Side-chain preferences of a minibinder directed against GvpC

A phenylalanine stands out from one helix of the target, GvpC, a cyanobacterial gas vesicle protein. Its aromatic ring is flanked by acidic side chains and a valine, and beyond these the chain turns into a short helix followed by a proline-containing loop. The binder is a three-helix protein of 80 residues.

Target sequence: MKNLNRSRNQVSPQQVEYFNQGRILQENEDLRKQVDHAWQQFEAVNAQGEELQKAVEEATAIAHREQQEKQTLMQRLQDAIASRNSMRGRLGNMTAQRNKMFQALKTNIDRLTEAHQRISQLQQEYDSDMAEFARVYREITPEQRRALPPKLRRLLEQVARDYRE

Starting binder sequence: GNINLSELIQILLDGQDDLLRNGKDMSVEEKARIMRTLMEELFPRYVASEPPSVSPEQRAIIRRLARLIVRRFIRFIRRQ

This is the structural model for those sequences.
């Protein structure tokens, strides 16, 4: 043990290197473990990144489908509104035509009623006149009847037969 | 002058025929006025020559007959 002071110069670069080699080997082992752990963390983060990319792609695909469905629904709504407006216009036209036809019908019924009443009045007037002629003809004397023009006398004789008391 | 019953009736009928044949340019109311005027002019002339045997009641019957002839004509032309 004593001779190691001269041999202190004999703690050779080789002995220093031997102790340094042990520490370097341990540090190298630790670094390898650290690199392996870092690599495992990198792969886990990369796998998570791939999952997120798939999730983004799915969300984008859903959004795109929803946008297409929205555009389809808006077109169908636009078409339905146009159809409704067309039907509303046709209904308005039909209602106006129906109202015109109803007024024409009412006017024609009134005209027919008036014509019937006028015919009835004319028939009553004719019958009243003929009855009056018949009465007057019966009340005049035979001599007065002979004084009448022959055509009128024949007519009044017929009237007197047709319009008896 | 004076007229008898036959003349009264014949003149009224002849007047009606004349208005129908020759009165196309006349209004219905003008024709009606002519016939009423003719009756008003003729009936007193008939009364003036009326036989004494005709009663006032029989005169009224003759007046009614003449009026009926005129009224019937007016109704006829108004329907045309």
């Amino acid at each position: 043990m004593k001779n190691l002071n001269r041999s202190r110069n004999q703690v050779s670069p080789q002995q220093v290197e031997y102790f340094n080699q042990g520490r370097i080997l341990q540090e190298n082992e630790d670094l390898r473990k650290q690199v392996d752990h870092a690599w495992q963390q990198f792969e886990a983060v990369n796998a998570q990144g791939e999952e997120l990319q798939k999730a983004v792609e799915e969300a984008t695909a859903i959004a795109h489908r929803e946008q297409q469905e929205k555009q389809t629904l808006m077109q169908r709504l636009q078409d339905a509104i146009a159809s409704r407006n067309s039907m509303r216009g046709r209904l308005g036209n039909m209602t106006a035509q129906r109202n015109k036809m109803f007024q024409a019908l009412k006017t024609n019924i009134d005209r027919l009623t008036e014509a019937h009443q006028r015919i009835s009045q004319l028939q009553q007037e004719y019958d009243s006149d003929m009855a009056e002629f018949a009465r007057v003809y019966r009340e005049i004397t035979p001599e007065q009847r002979r004084a009448l023009p022959p055509k009128l006398r024949r007519l009044l004789e017929q009237v007197a037969r047709d319009y008896r008391e | 002058g004076n007229i008898n019953l036959s003349e009264l009736i014949q003149i009224l009928l002849d007047g009606q025929d004349d208005l129908l044949r020759n009165g196309k340019d006349m209004s219905v109311e003008e024709k009606a006025r002519i016939m009423r005027t003719l009756m008003e002019e003729l009936f007193p002339r008939y009364v003036a020559s009326e036989p004494p045997s005709v009663s006032p009641e029989q005169r009224a019957i003759i007046r009614r007959l003449a009026r009926l002839i005129v009224r019937r004509f007016i109704r006829f032309i108004r329907r045309q």

All structures and binding effects described here are computational estimates, which experiments would have to confirm.

In the starting model, the binder's third helix lies across that phenylalanine, Phe133, while its first helix meets target Gln144, Ala147 and Pro149. Each mutant is built on the best design so far, called the current lead, and compared with it. Substitutions are always in the binder.

1. Leu5, which rests against target Gln144 and Ala147 from the first helix, is changed to Met. The substitution is predicted to be neutral, and the starting design remains the lead. Methionine keeps these contacts and also reaches target Leu148, suggesting that either hydrophobic side chain serves here and that the extra reach adds little.

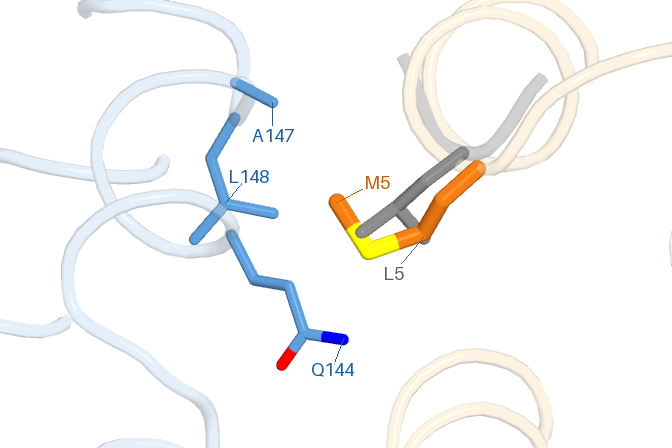
Leu5 to Met beside target Gln144, Ala147 and Leu148, with the old side chain in gray, the new one in orange and target residues in blue. The close-ups each come from a single predicted structure, whose polar contacts are dashed; the text counts only contacts that most of the models share.

2. Met26 to Ile alters a loop residue that has no stable contact with the target. Computed binding goes up, and this mutant becomes the current lead. Isoleucine makes no stable contact either, so its contacts do not explain the gain. A branched, less flexible side chain may help to settle the binder's own fold.

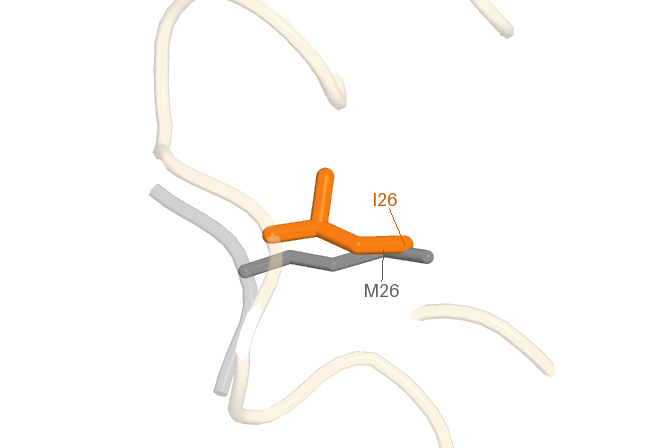
Met26 to Ile, with no target residue near enough to be drawn.

3. Gln58, early in the third helix, grazes target Thr141 and Gln144 and is changed to Glu. The predicted effect is strongly negative, and the substitution is discarded. Glutamate makes the same faint contacts, which leaves the loss unexplained. Its charge may be unwelcome near the acidic part of the target, at least in this version of the binder.

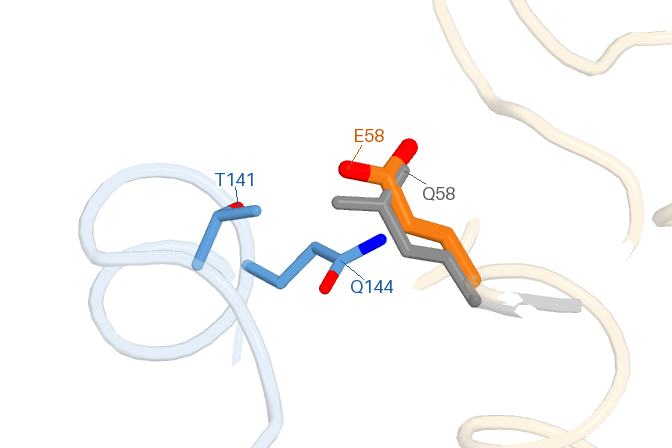
Gln58 to Glu, shown with target Thr141 and Gln144.

4. This mutant combines Leu13 to Ile, Gln58 to Met and Ile61 to Pro. In the lead, Leu13 lies against target Pro149, Gln58 brushes Thr141 and Gln144, and Ile61 leans on Glu139. The mutant is inferior by the score and is set aside. Ile13 loses its hold on Pro149, Met58 only skims Glu139, Thr141 and Gln144, and Pro61 still meets Glu139. Proline lacks the amide hydrogen that a helix needs and may distort the third helix, but the lost packing could also be responsible.

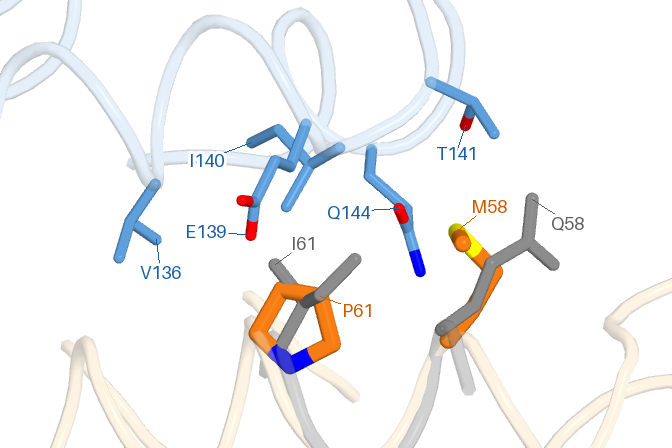
Ile61 to Pro and Gln58 to Met, with target Val136, Glu139, Ile140, Thr141 and Gln144.

5. Ile61 to Met, Arg72 to Gln and Arg75 to Ser all fall in the third helix. Ile61 touches target Glu139, the arginines form salt bridges with Asp129, and Arg72 also lies along Tyr126 and Phe133. The mutant is predicted to bind more weakly and is not kept. Met61 stays on Glu139, but Gln72 retains only Phe133 and Ser75 disengages. Binder Leu65 gains target Leu148, while binder Arg64 loses its salt bridge to Glu139. Removing positive charge opposite an acidic surface is the likeliest cause, although no substitution is isolated.

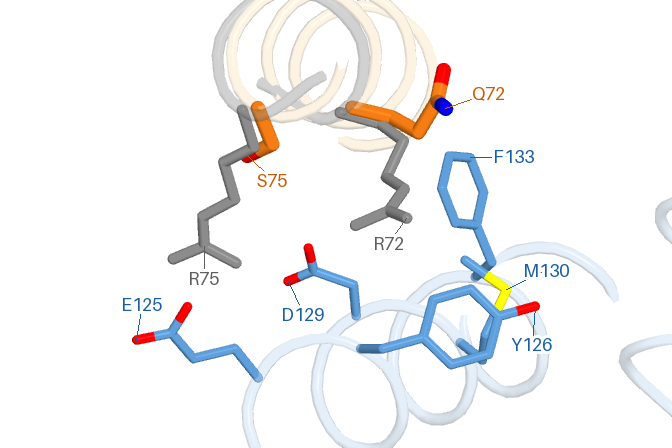
Arg72 to Gln and Arg75 to Ser, facing target Glu125, Tyr126, Asp129, Met130 and Phe133.

6. Ile61 to Asn places a small amide where the hydrophobic side chain meets target Glu139. Computed binding is essentially unchanged, so the lead keeps Ile61. Asparagine stays against Glu139 and hydrogen bonds to its backbone. Binder Gln58 settles onto target Thr141 and Leu65 onto Leu148, but Arg72 loses its salt bridge to Asp129. These gains and losses may cancel.

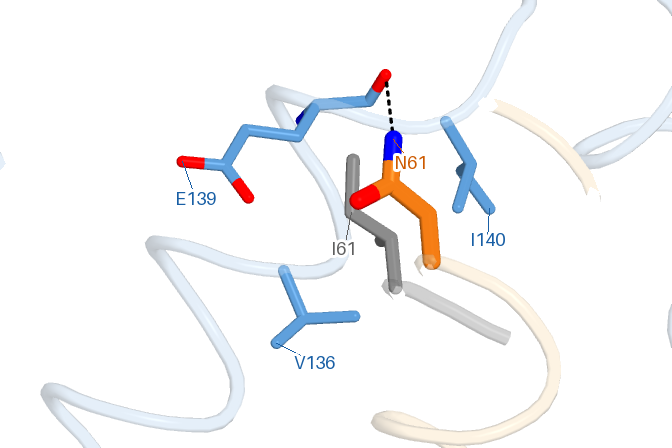
Ile61 to Asn, near target Val136, Glu139 and Ile140.

7. Leu5 to Arg, Gln58 to Lys and Arg71 to Gln are made together. Leu5 covers target Gln144 and Ala147, Gln58 lightly meets Thr141 and Gln144, and Arg71 forms salt bridges with Asp129 and Glu132. The combination is predicted to be highly deleterious and is dropped. No reliable bound arrangement emerges, so new contacts cannot be described. A charge in place of the packed leucine and the loss of Arg71's ion pairing are both plausible causes.

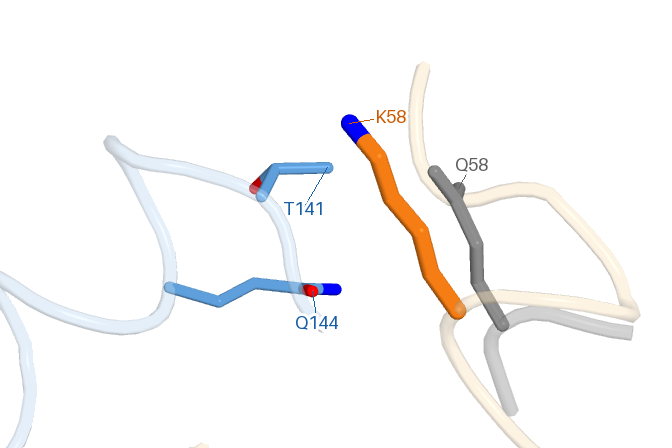
Gln58 to Lys beside target Thr141 and Gln144, with the mutant laid onto the earlier design's pose.

8. The third helix receives Leu68 to Val, Arg71 to Glu and Arg79 to Asn. Leu68 nestles among target Glu132, Phe133 and Val136, Arg71 pairs with Asp129 and Glu132, and Arg79 rests on Leu122. Computed binding goes down sharply, and the lead stands. The model cannot place this mutant on the target with confidence. Glu71 would probably be repelled by the carboxylates that arginine engages, and the shorter Val68 might leave a gap beside Phe133, but their effects cannot be separated.

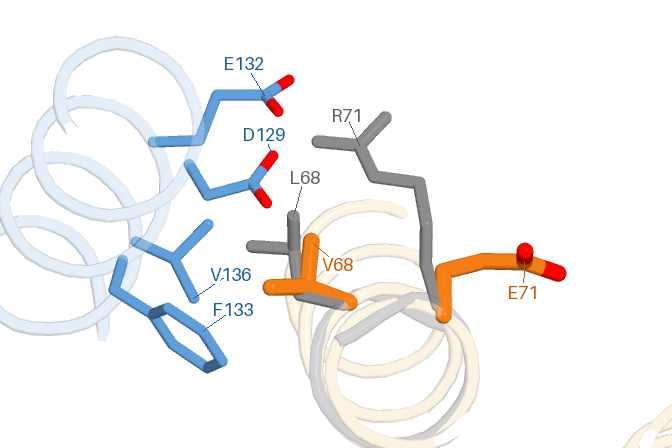
Leu68 to Val and Arg71 to Glu, laid onto the earlier design's pose, with target Asp129, Glu132, Phe133 and Val136.

9. Val54 to Ser is combined with Ile61 to Asn and Arg79 to Asn. Val54, in a loop, just reaches target Gln144, while Ile61 and Arg79 lie against Glu139 and Leu122, respectively. The mutant is predicted to bind more tightly and becomes the current lead, carrying all three substitutions forward.

Ser54 has no lasting contact, Asn61 hydrogen bonds to the backbone of Glu139, and Asn79 keeps Leu122 while adding a hydrogen bond to Glu125. Binder Gln58 now rests on target Thr141 and forms a backbone hydrogen bond with Gln144. Binder Leu65 reaches Leu148, and Arg72 leaves Tyr126. Better polar pairing at both ends of the helix may underlie the gain. Asn61 alone is neutral in mutant 6, however, and no single substitution can be credited.

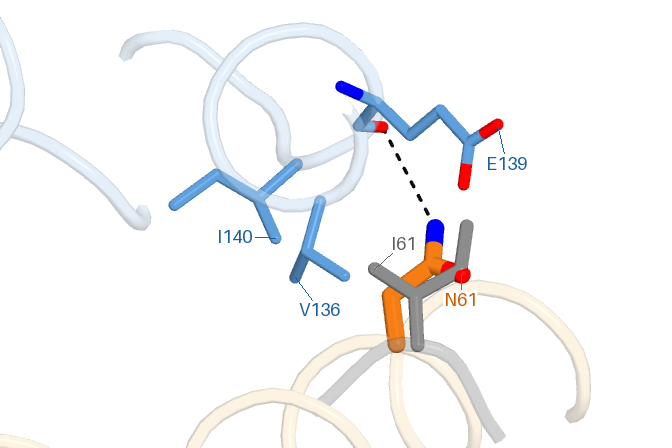
Ile61 to Asn, shown with target Val136, Glu139 and Ile140.

10. Gln58 to Glu is tested in the new lead, where the glutamine lies on target Thr141 and has a backbone hydrogen bond with Gln144. The substitution is predicted to be neutral, and Gln58 is retained. Glutamate preserves these interactions. The contrast with mutant 3 suggests that tolerance of this charge depends on the rest of the binder, perhaps on how firmly this end of the helix is seated.

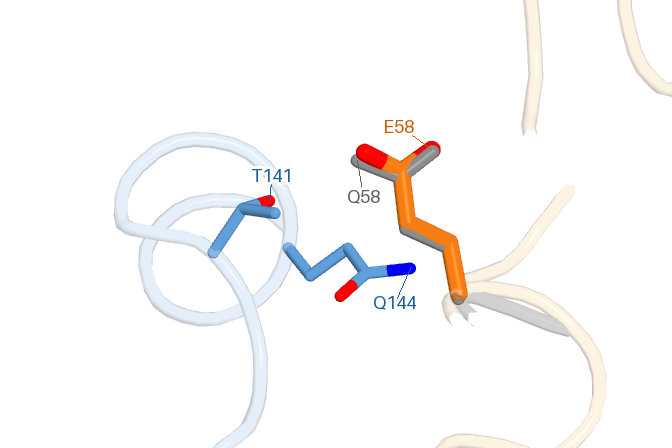
Gln58 to Glu, next to target Thr141 and Gln144.

11. Leu38 to Ile and Phe43 to Thr in the second helix accompany Arg63 to Ile in the third. None of the original residues holds a contact with the target. The mutant is about equal by the score and is not adopted. The replacements also stay clear of the target, which probably explains the tolerance, though it does not establish that the fold is equally stable.

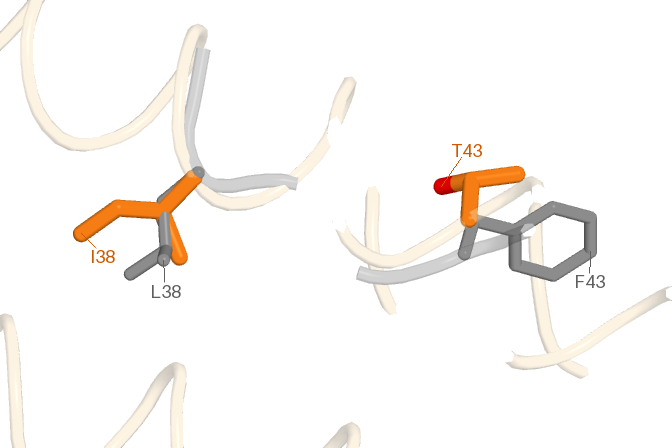
Leu38 to Ile and Phe43 to Thr, with no target residue close enough to show.

12. Ile62 to Val, Ile69 to Thr and Arg72 to Lys each shorten or slim a side chain of the third helix. Ile62 presses on target Gln144, Ile69 and Arg72 meet Phe133, and Arg72 also pairs with Asp129. The mutant is far inferior by the score and is rejected. Val62 and Thr69 now hardly reach their partners. Lys72 lies on Met130 and Phe133 without the salt bridge, and binder Gln58 loses its backbone hydrogen bond with Gln144. Several modest losses of fit seem to add up, even though the charge is conserved.

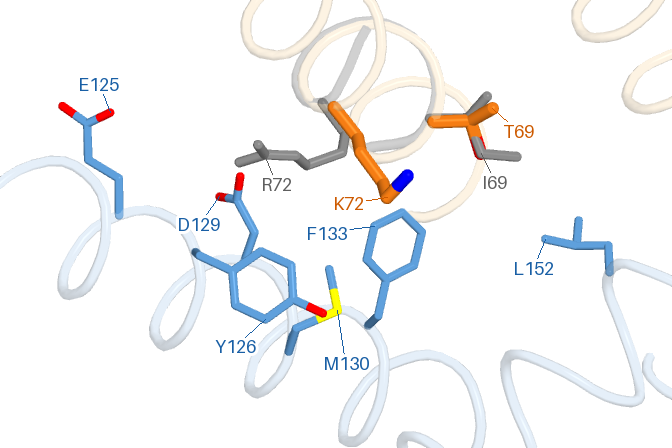
Arg72 to Lys and Ile69 to Thr, among target Glu125, Tyr126, Asp129, Met130, Phe133 and Leu152.

13. Arg21 to Glu reverses a charge in the first helix, at a position with no regular target partner. The predicted effect is negligible, and the lead is unchanged. Glutamate has no partner either, suggesting that positive charge matters mainly where it faces the target's carboxylates.

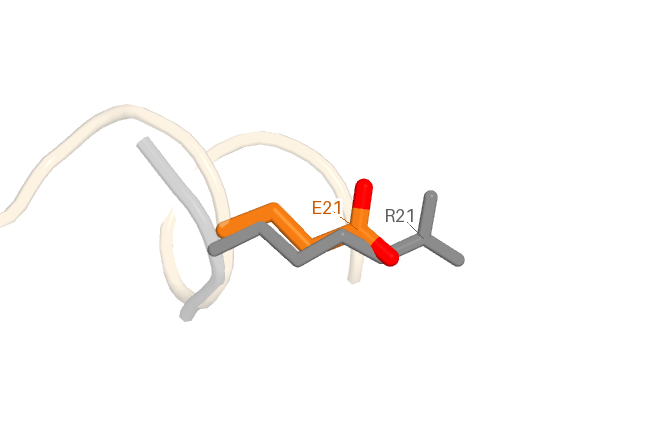
Arg21 to Glu, with no target residue within drawing distance.

14. Arg71, salt-bridged to target Asp129 and Glu132, is changed to Tyr. The substitution is predicted to be deleterious and is not carried forward. Tyrosine merely brushes Asp129, and hydrogen bonds from binder Ser6 to target Ala147 and from Asn79 to Glu125 also disappear. This single substitution indicates that bulk cannot replace the positive charge, a reading consistent with Gln71 and Glu71 in mutants 7 and 8.

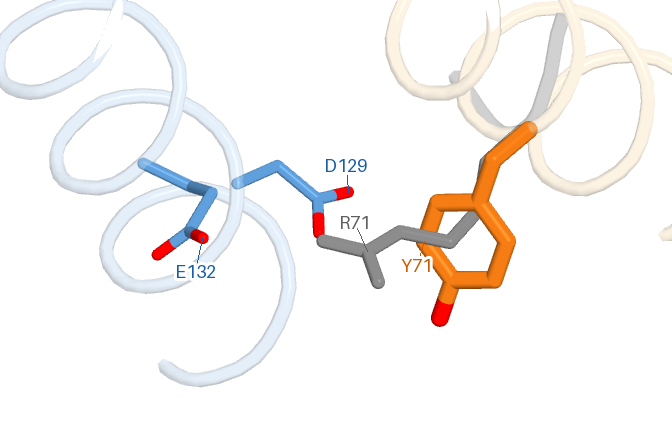
Arg71 to Tyr, opposite target Asp129 and Glu132.

15. This mutant carries Leu13 to Phe, Asn61 to Pro and Arg75 to Gly. Leu13 contacts target Pro149 and Leu152, Asn61 bonds to the Glu139 backbone, and Arg75 forms salt bridges with Glu125 and Asp129. It is predicted to bind much more weakly and is discarded. Phe13 keeps only Leu152, Pro61 touches Glu139 without the hydrogen bond, and Gly75 makes no stable contact. Binder Ser6, Gln58 and Leu68 also release target Ala147, Thr141 and Val136, respectively. Proline and glycine both disfavor helices, so a disturbed backbone may compound the direct losses.

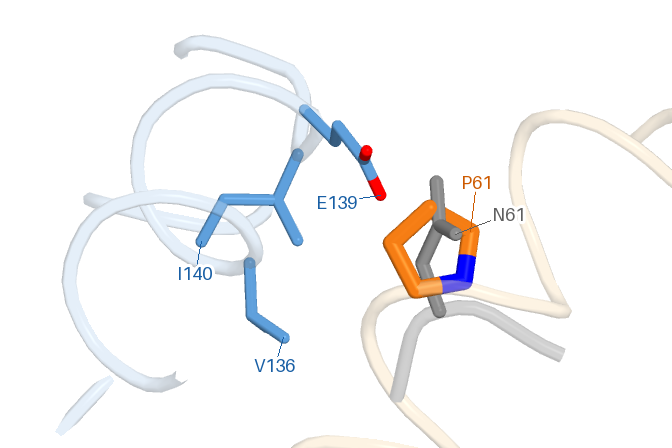
Asn61 to Pro, alongside target Val136, Glu139 and Ile140.

16. Ile62 to Glu replaces the hydrophobic side chain that sits against target Gln144. Computed binding goes down steeply, and Ile62 is retained. Glutamate stays on Gln144 and even hydrogen bonds to it, but binder Leu5 leaves Ala147, and the backbone hydrogen bonds involving Gln58 and Asn61 are lost. The likely inference is that a snug nonpolar side chain seats this region, and a new hydrogen bond cannot repay the cost of enclosing a charge.

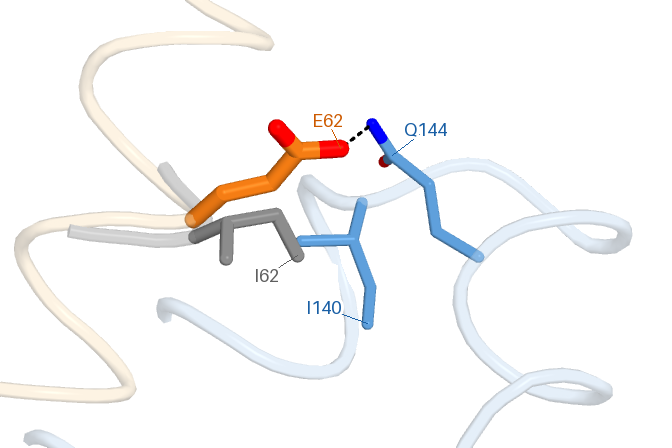
Ile62 to Glu, with target Ile140 and Gln144.

17. Ser49 to Gly removes a second-helix side chain that does not engage the target. The mutant is level with the current lead by the score and is not taken up. Glycine likewise makes no contact, and any added flexibility appears to matter little here.

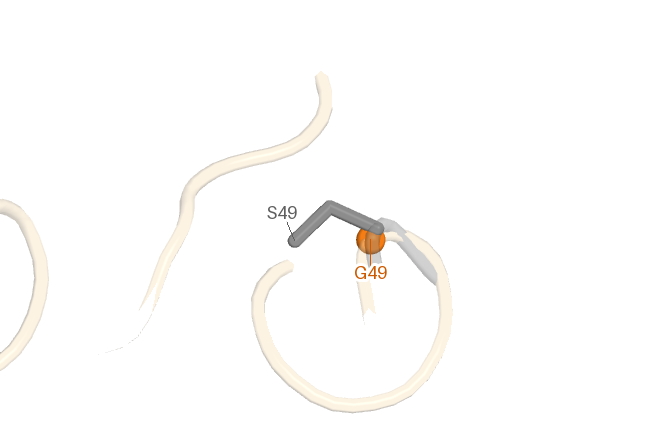
Ser49 to Gly, with no target residue near enough to appear.

18. Leu20 to Ile exchanges isomers at a first-helix position lacking steady target contact. The predicted effect is neutral, so Leu20 stays. Isoleucine remains off the interface. The hydrogen bond from binder Asn79 to target Glu125 is lost, which suggests that this bond contributes little by itself.

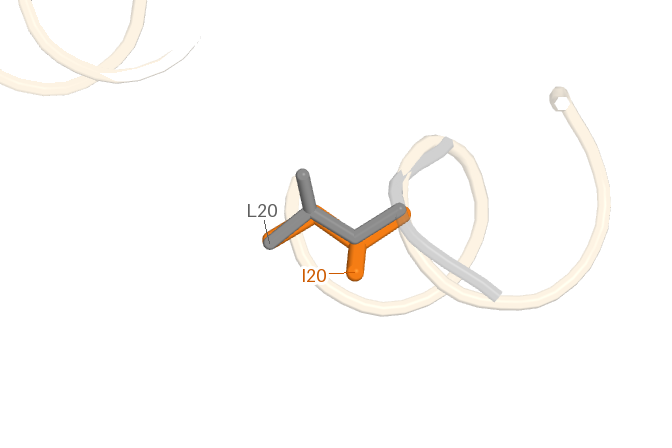
Leu20 to Ile, with no target residue close enough to be drawn.

The best design overall is mutant 9, which differs from the start by Met26 to Ile, Val54 to Ser, Ile61 to Asn and Arg79 to Asn. It is far superior to the starting design by the score, and its interface is predicted with confidence.

Final binder sequence: GNINLSELIQILLDGQDDLLRNGKDISVEEKARIMRTLMEELFPRYVASEPPSSSPEQRANIRRLARLIVRRFIRFIRNQ

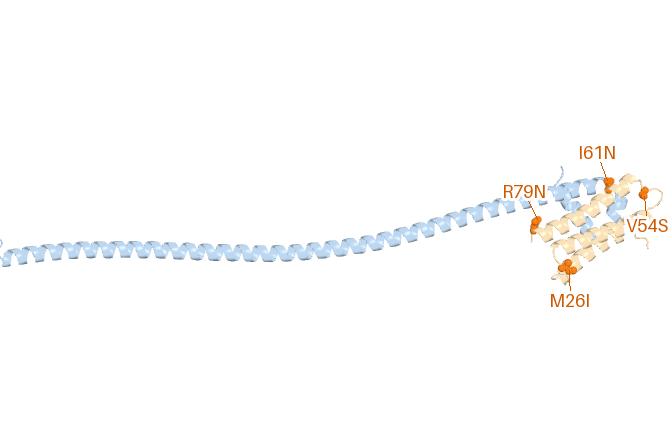
The final complex, with the target in pale blue, the binder in pale orange and side chains that differ from the start as orange spheres.

The predictions favor a binder whose third helix matches the target's changing chemistry along its length. At the center, Leu65, Leu68 and Ile69 offer full-sized aliphatic side chains to target Phe133 and its neighbors Val136 and Leu148. Opposite the acidic Glu125, Asp129 and Glu132, arginine is preferred at binder positions 71, 72 and 75. The evidence is clearest for Arg71, since the others change only in combinations. Ile62 supplies nonpolar packing against target Gln144, while the first helix adds Leu5 (or Met) at Ala147 and Ile9 and Leu13 at Pro149.

Polar side chains suit the margins, where Gln58, Asn61 and Asn79 meet target Thr141, Glu139 and Glu125, although none is shown to be beneficial alone. Ile26 is favored despite lying off the interface. The predictions argue against a negative charge at position 62 and against removing the positive charge at 71. More tentatively, they discourage shortening the packed hydrophobic residues, placing proline or glycine in the third helix, and introducing Glu58 without checking it in context.